Mutating a minibinder against a Myxococcota response regulator

The target was a response regulator from Myxococcota, possibly a single domain of it: MTRLLLVEDYPPLATVVAIALRRGTGHEVVRVGSVSRAEAALAERGVFDVAVLDIDLPDGSGVDLARRLIERGQVSACVFFTASRDEAERAAARQVGPVVDKLATMDELVQVVLTHLGASAEHAPKLREALRSAQGSDGDLTSGSGTRPRVR

The starting binder was: KKFKFFDEYKDVEFKPEIDKEDGSLVFFGSDDDFVFVVLKPDDDDKDNYTVSVFSNSGGGSYSKPIGTGDARYDKEKNEFTPDDDDAFYIYD

This is the structural model for those sequences.
């Protein structure tokens, strides 16, 4: 069963993102607010296909968490959704997975996640190696054609 | 359910979704200036909600809301009424 892990420490935003992901992918989303809660969710519920993570978490780095999850085979891919302006952190994140800025639309985030769901179960070793070497730096994934604000 | 925020958004159609985990409501706007409205029910008063408004325009990021406030569900009108008229304005 395909499941998504969302690691976001601000509850109203976590609600928006989780619902947008469920609408766009059709998959269940498990939400946690910290590195330690993400580790607990994996221990309790097994593996996830994609993790969506903020880089800045209250108890650690989302990039370090993502590297551990991929190396342990606990997720097949990671996508970062962050407002961090630290370019060193953003560059490190791109080596692991796509970085979607929190200025992007929900549709843009959903499209990036959909791109990685198709590869997660069958090609995880190749995807992890590609993310380590280059693919996570593809800016097109973070700025997709889905920039359409939904209110006014 | 339909939900209205301020007179300037009276003609915008919002598409509601319900968060099955805690009963929160999320309203997704349908035009180019993307705004989410999240109503989280209060733990101790089922008809009272904490409102958060998010936008990706006006220099805001989804890291923080552009507006917050409280609203009450009016069962007779089937509407959410803000407790404070200024609680739902959009920051530019």
């Amino acid at each position: 069963m395909t499941r998504l892990l969302l690691v976001e420490d601000y509850p109203p935003l976590a609600t928006v993102v989780a619902i947008a992901l469920r609408r766009g992918t059709g998959h269940e989303v498990v939400r946690v607010g910290s590195v330690s809660r993400a580790e607990a969710a994996l221990a309790e519920r097994g593996v996830f296909d994609v993790a969506v993570l903020d880089i800045d978490l209250p108890d650690g780095s989302g990039v370090d968490l993502a590297r551990r999850l991929i190396e342990r085979g606990q997720v097949s891919a990671c996508v970062f959704f962050t407002a961090s302006r630290d370019e060193a952190e953003r560059a490190a994140a791109r080596q692991v997975g796509p970085v979607v800025d929190k200025l992007a639309t929900m549709d843009e985030l959903v499209q990036v996640v959909l791109t990685h769901l198709g590869a997660s179960a069958e090609h995880a070793p190749k995807l992890r190696e590609a993310l380590r070497s280059a693919q996570g730096s593809d800016g097109d994934l973070t700025s997709g054609s889905g920039t359409r604000p939904r209110v006014r | 359910k339909k939900f209205k925020f301020f007179d300037e958004y009276k003609d915008v159609e919002f598409k509601p979704e319900i968060d099955k985990e805690d009963g929160s409501l999320v309203f997704f706007g349908s035009d180019d200036d993307f705004v989410f409205v999240v109503l989280k029910p209060d733990d101790d008063d089922k008809d009272n909600y904490t409102v958060s408004v998010f936008s990706n325009s006006g220099g805001g990021s989804y890291s923080k809301p552009i507006g917050t406030g409280d609203a009450r569900y009016d069962k007779e009108k089937n509407e959410f009424t803000p407790d404070d008229d200024d609680a739902f304005y959009i920051y530019d």

All structures and binding effects here are computed predictions, and none should be taken as an experimental result.

Round 1. We began with E8F, replacing Glu8 in the binder's second strand, which had no steady contact with the target. Were the binder to take on this mutation, the predicted result would be a loss of binding. The complex could no longer be placed with confidence. No lost contact explained that, though exposing a greasy ring in place of a charge may have been costly.

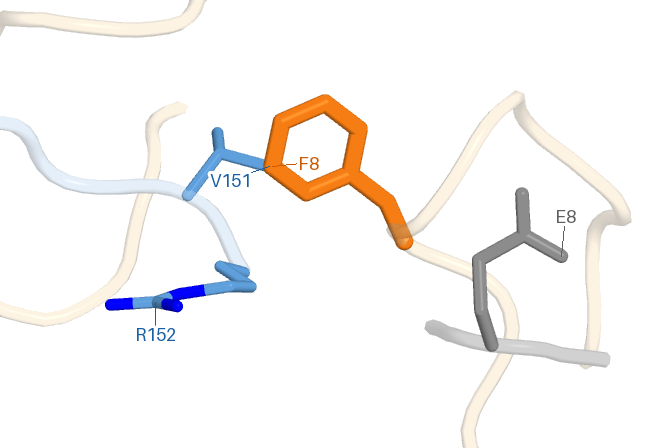
E8F near the target's Val151 and Arg152, with the old side chain gray, the new one orange and target residues blue. In every panel, a dashed line is a polar contact in that particular model; the description keeps to bonds found in a majority of the models.

Round 2. Y89T changed the binder's Tyr89, a ninth-strand residue that also lacked a steady target contact. Under this variant, interaction was predicted to be disfavoured. Again no reliable pose emerged; perhaps the ring had supported the binder's own fold.

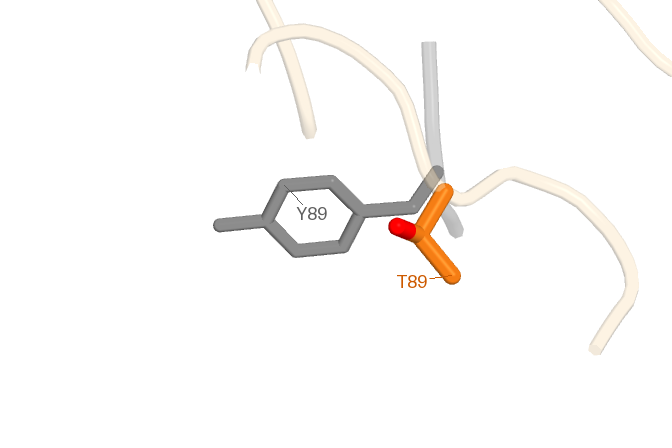
Y89T, with no target residue near enough to draw.

Round 3. K15R came with K40E. The binder's Lys15, in a loop, had no lasting contact, while its Lys40, in strand five, lay against the target's Pro11 and Pro12 and hydrogen-bonded to Thr15. The predicted annotation for the pair was roughly affinity-neutral, so the parent sequence stayed. Arg15 remained unengaged and Glu40 kept only Pro12, which the binder's Val38 also reached as the pose shifted. That gain may have offset the losses.

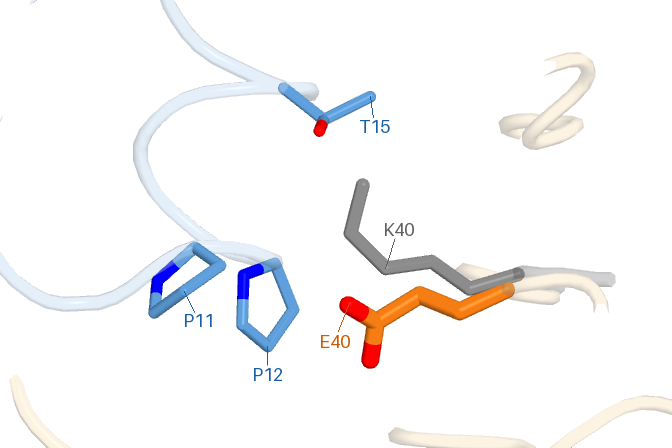
K40E beside the target's Pro11, Pro12 and Thr15.

Round 4. D32R and N56V altered two binder loops. Asp32 made no steady contact, and Asn56 grazed the target's Leu103, Ala104 and Thr105. With both mutations, the expected result was little change in binding, and neither was kept. In a shifted pose, Arg32 found no partner and Val56 rested on Leu103, a hydrophobic match that apparently added little.

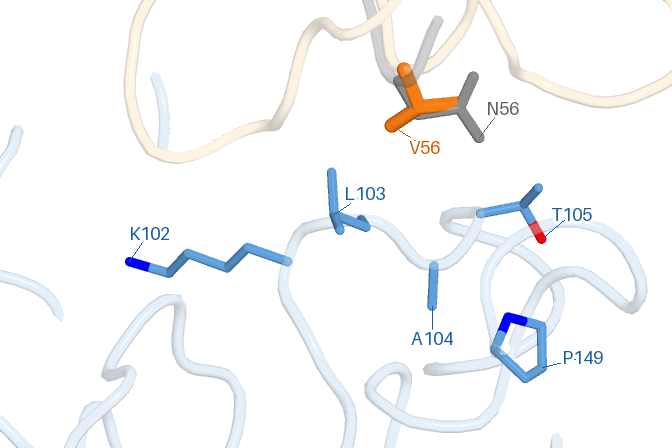
N56V beside the target's Lys102, Leu103, Ala104 and Thr105.

Round 5. G60H and S61D changed neighbours in a binder loop, where Gly60 brushed the target's Leu103 and Ser61 packed against it. Under this variant, interaction was predicted to be strongly favoured, and it became the parent sequence. His60 still only brushed Leu103, while Asp61 lay against both Leu103 and Lys102, despite the like charge of the target's Asp101 nearby. The lysine's positive charge may have suited aspartate, or replacing glycine may have steadied the loop; neither mutation was tested alone.

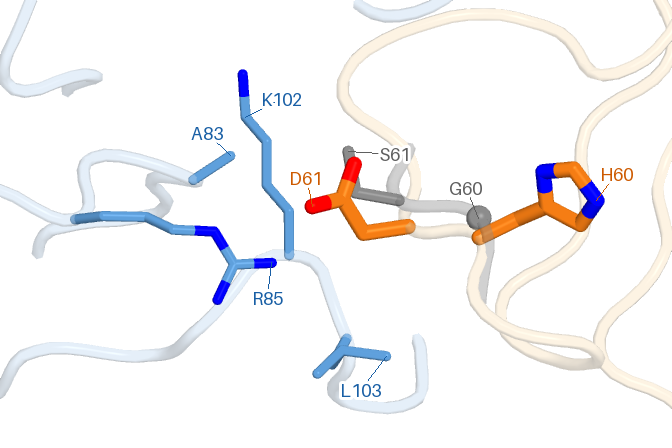
G60H and S61D with the target's Ala83, Arg85, Lys102 and Leu103.

Round 6. K46P, in a binder loop, was paired with T68E, in strand seven; neither original residue touched the target consistently. The predicted annotation was affinity-reducing. Pro46 made no steady contact, and Glu68 just reached the target's Tyr10. These contacts left the loss unexplained, although proline could have strained its loop.

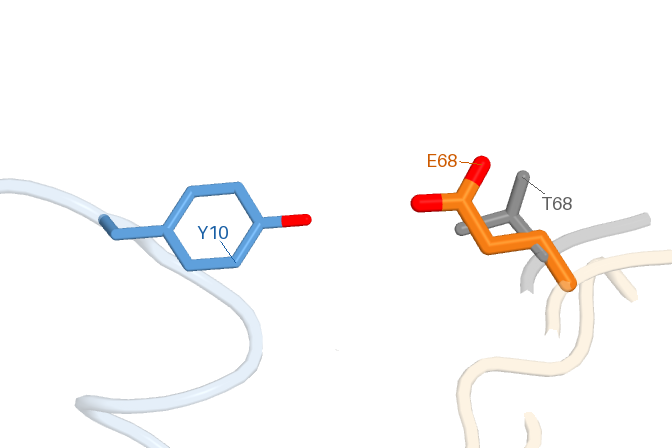
T68E near the target's Tyr10.

Round 7. K40I returned to the binder lysine that met the target's Pro11, Pro12 and Thr15. Were the binder to adopt it, the modelled result would be weaker binding. Ile40 kept both prolines but could not hydrogen-bond to Thr15. The pose shifted: the binder's Asp22 gained a salt bridge to the target's Arg31, among other new contacts, while the binder's Asp19 left Thr15 and its Phe54 left Leu13. Since Glu40 had lost the same hydrogen bond without clear penalty, the wider rearrangement seemed the likelier cause.

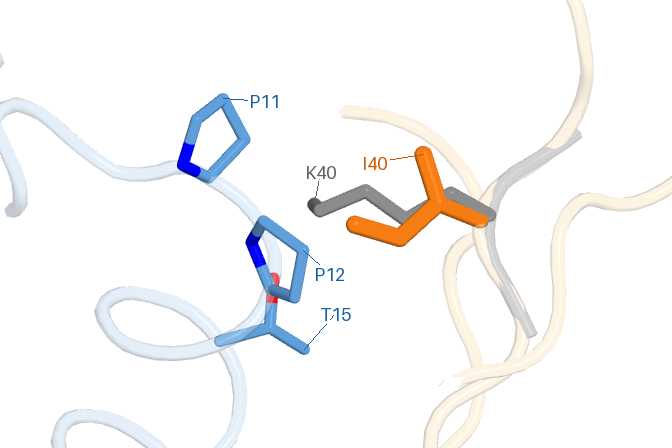
K40I beside the target's Pro11, Pro12 and Thr15.

Round 8. K4H replaced Lys4 in the binder's first strand, which had no stable target contact. Under this variant, predicted interaction was disfavoured. His4 made no contact either, but the binder's Phe28 lost the target's Ala20 and its Lys40 lost Pro12, suggesting an indirect effect.

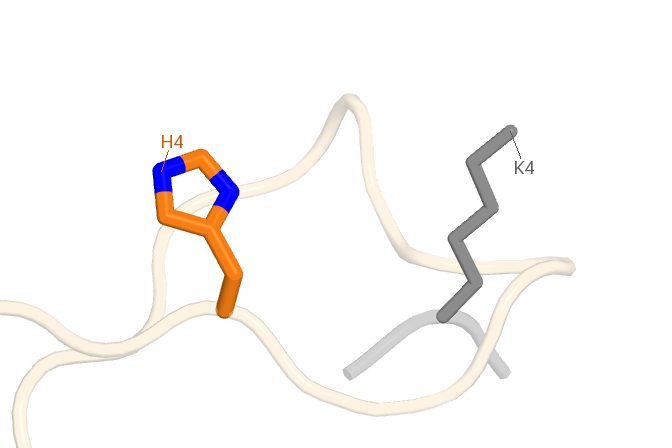
K4H, with no target residue close enough to show.

Round 9. We next saw F54V with D61N. The binder's Phe54, in strand six, covered the target's Tyr10, Pro12 and Leu13, and its Asp61 met Lys102 and Leu103. The predicted annotation was strongly affinity-reducing. Val54 scarcely reached the ring's former partners, and Asn61 moved to the target's Ala83. The binder's Ser52 gained Pro12, but its Lys40 lost its contacts. Valine was probably too small for this hydrophobic patch, though losing the charge at 61 could also have mattered.

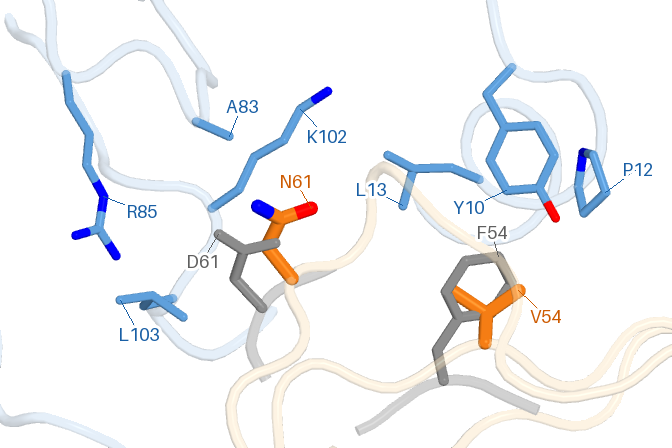
F54V and D61N with the target's Tyr10, Pro12, Leu13, Ala83, Lys102 and Leu103.

Round 10. F54W changed that same binder ring, together with P65F at a loop proline resting on the target's Tyr10. With these mutations, the expected result was a large loss of binding. No dependable pose was found. Two bulkier residues may have crowded Tyr10; alongside the valine result, this hinted that phenylalanine was the fitting size, though both tests included a second mutation.

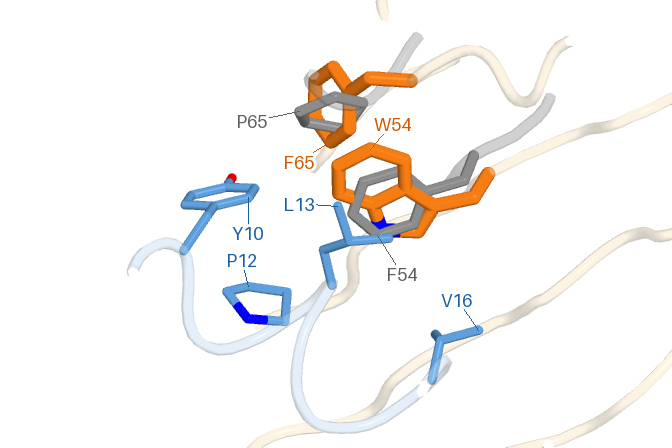
F54W and P65F with the target's Tyr10, Pro12, Leu13 and Val16.

Round 11. N56F replaced the binder's Asn56, which in the current parent sequence hydrogen-bonded to the backbone of the target's Leu103. Under this variant, interaction was predicted to be strongly disfavoured. The model could not settle on a pose. Valine had been tolerated here in the earlier background, so the ring's bulk was a likelier problem than the missing hydrogen bond alone.

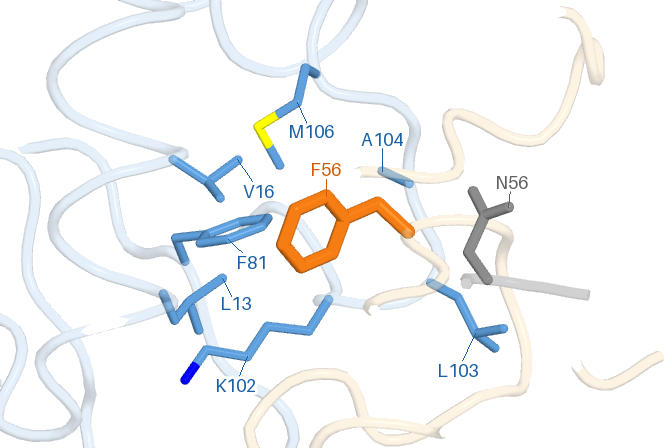
N56F among the target's Leu13, Val16, Phe81, Lys102, Leu103, Ala104 and Met106.

Round 12. F28D accompanied S63Y. The binder's Phe28, in strand four, lay on the target's helical Ile19, Ala20 and Arg23, while its loop residue Ser63 skimmed Tyr10, Ala83 and Lys102. The predicted annotation was strongly affinity-reducing. The placement became uncertain. Aspartate would put a charge on a largely hydrophobic surface, but the tyrosine could equally have been responsible.

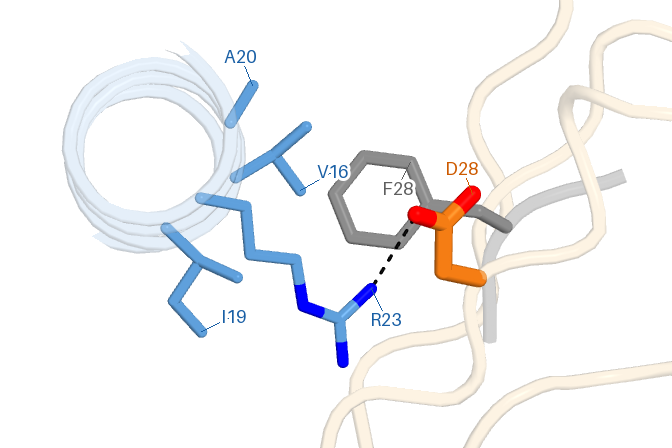
F28D with the target's Val16, Ile19, Ala20 and Arg23.

Round 13. S63Y appeared again, now with S52L at a serine in the binder's sixth strand that lightly touched the target's Tyr10 and Pro12. Were the binder to carry both, the predicted result would be much weaker binding. Once more there was no trustworthy pose. The shared tyrosine became a suspect, perhaps too large for its niche, though leucine might also have crowded Pro12.

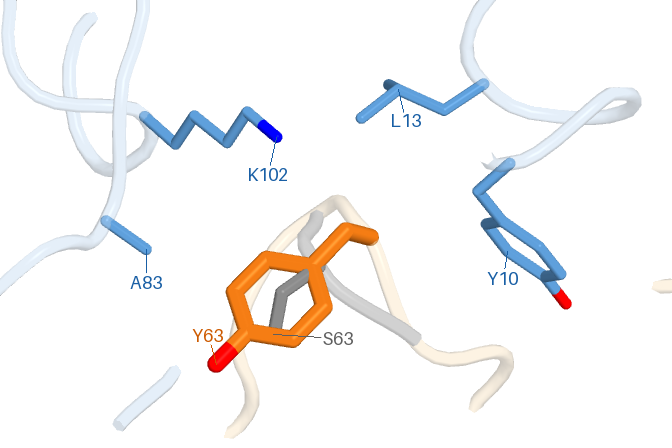
S63Y with the target's Tyr10, Leu13, Ala83 and Lys102.

Round 14. I18Q was combined with K20R. The binder's Ile18, in strand three, grazed the target's Ile19, and its loop residue Lys20 sat near the like-charged Arg22. Under this variant, modelled interaction was strongly disfavoured. No convincing pose remained. Arginine preserved the repulsion, and glutamine may have weakened the strand, but their effects could not be separated.

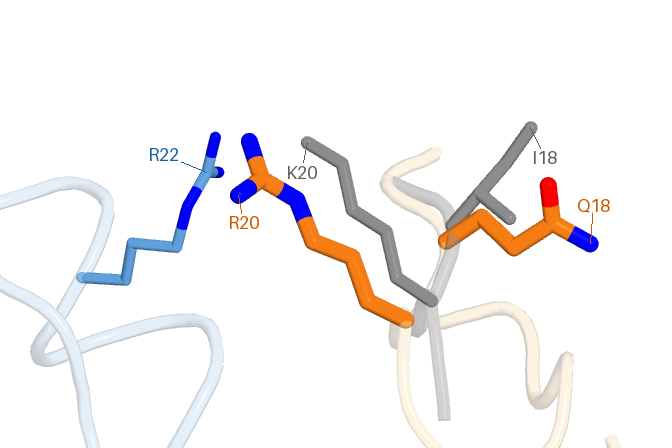
I18Q and K20R near the target's Arg22.

Round 15. D31E changed a binder loop residue without steady contacts, while S52T revisited the serine near the target's Tyr10 and Pro12. The predicted annotation was affinity-enhancing, and both mutations entered the parent sequence. Glu31 stayed unengaged, whereas Thr52 packed against Pro12. The pose shifted, and the binder's Lys40 lost its contacts, so these were evidently dispensable here. Threonine's extra methyl group may have filled a small gap and suited the strand, though it was not tested alone.

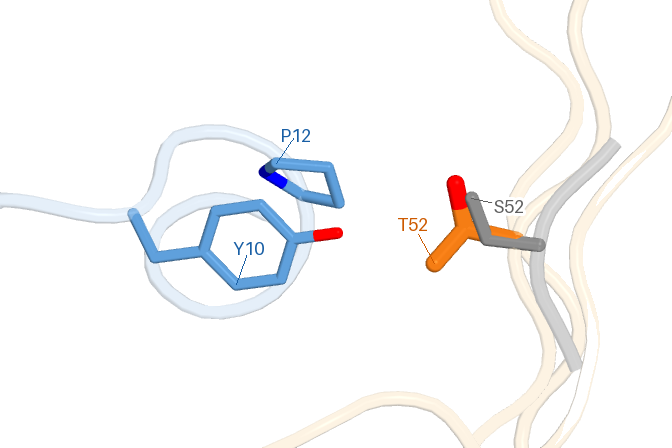
S52T beside the target's Tyr10 and Pro12.

Round 16. F14S replaced the binder's Phe14, a loop residue with no consistent target contact. With this mutation, the predicted result was improved binding, and it was carried forward. Ser14 had no steady contact either, but the pose moved. The binder's Glu13 formed a salt bridge with the target's Arg23, and its Asp33 hydrogen-bonded to the backbone of the target's Asp107. Removing the ring may have freed the loop to position Glu13.

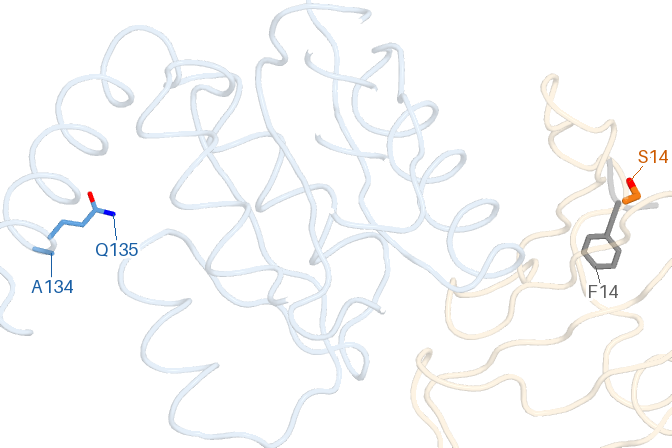
F14S near the target's Ala134 and Gln135.

Round 17. F27Y and P82A changed the binder's fourth and eighth strands, at positions lacking steady target contacts. Under this variant, interaction was predicted to be favoured, and both were kept. Neither new residue engaged the target, and the binder's Asp33 lost its hydrogen bond as the pose shifted. The contacts did not explain the gain; removing a proline from a strand may have helped the fold.

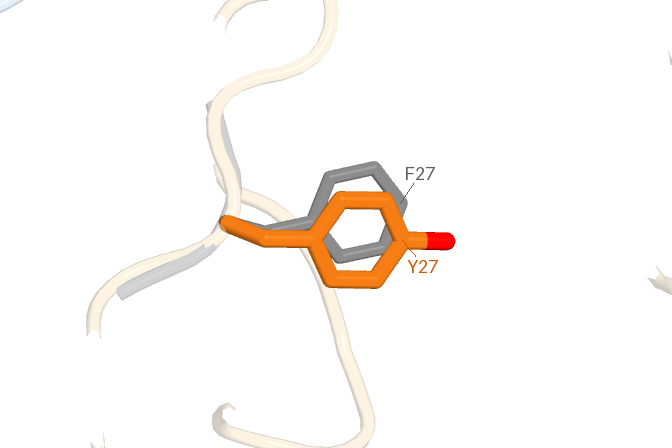
F27Y, with no target residue within drawing range.

The best design came from round 17 and carried F14S, F27Y, D31E, S52T, G60H, S61D and P82A. It had a confidently modelled interface and was predicted to bind far better than the starting binder: KKFKFFDEYKDVESKPEIDKEDGSLVYFGSEDDFVFVVLKPDDDDKDNYTVTVFSNSGGHDYSKPIGTGDARYDKEKNEFTADDDDAFYIYD

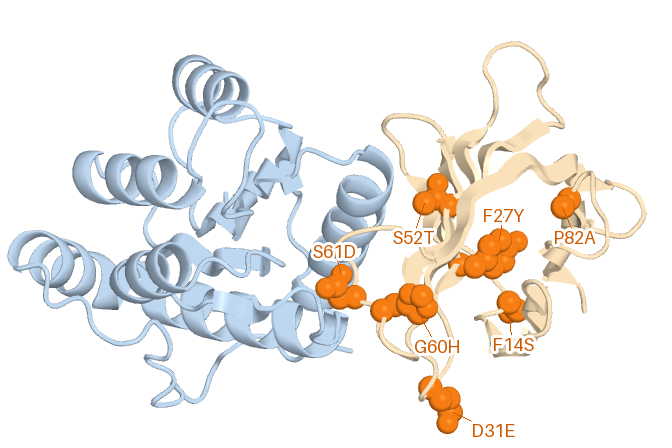
The final complex, with the target pale blue, the binder pale orange and side chains that differ from the start as orange spheres.

The predictions favoured a hydrophobic centre on the binder's strands. Phe54 covered the target's Tyr10, Pro12, Leu13 and Val16, with the small Thr52 on Pro12 and the loop residue Pro65 on Tyr10. The binder's Val26 and Phe28 met the target's Ile19, Phe28 also reached Ala20 and Arg23, and Phe36 lay on Val16 and Met106.

At one edge, the predictions favoured acidic binder residues: Glu13 and Glu17 paired with the target's Arg23, and Asp19 and Glu21 with Arg31. At the other, the target's loop from Lys102 to Met106 accepted a compact Asn56, the His60–Asp61 pair, and the binder's Tyr62, which made a backbone hydrogen bond with Lys102.

The changes to avoid, by these predictions, were a large ring at binder position 56 and, less certainly because the mutations came in pairs, resizing Phe54, charging position 28 or adding bulk at 63 and 65. Positions without steady target contacts also deserved care, since mutating them moved predicted binding in both directions.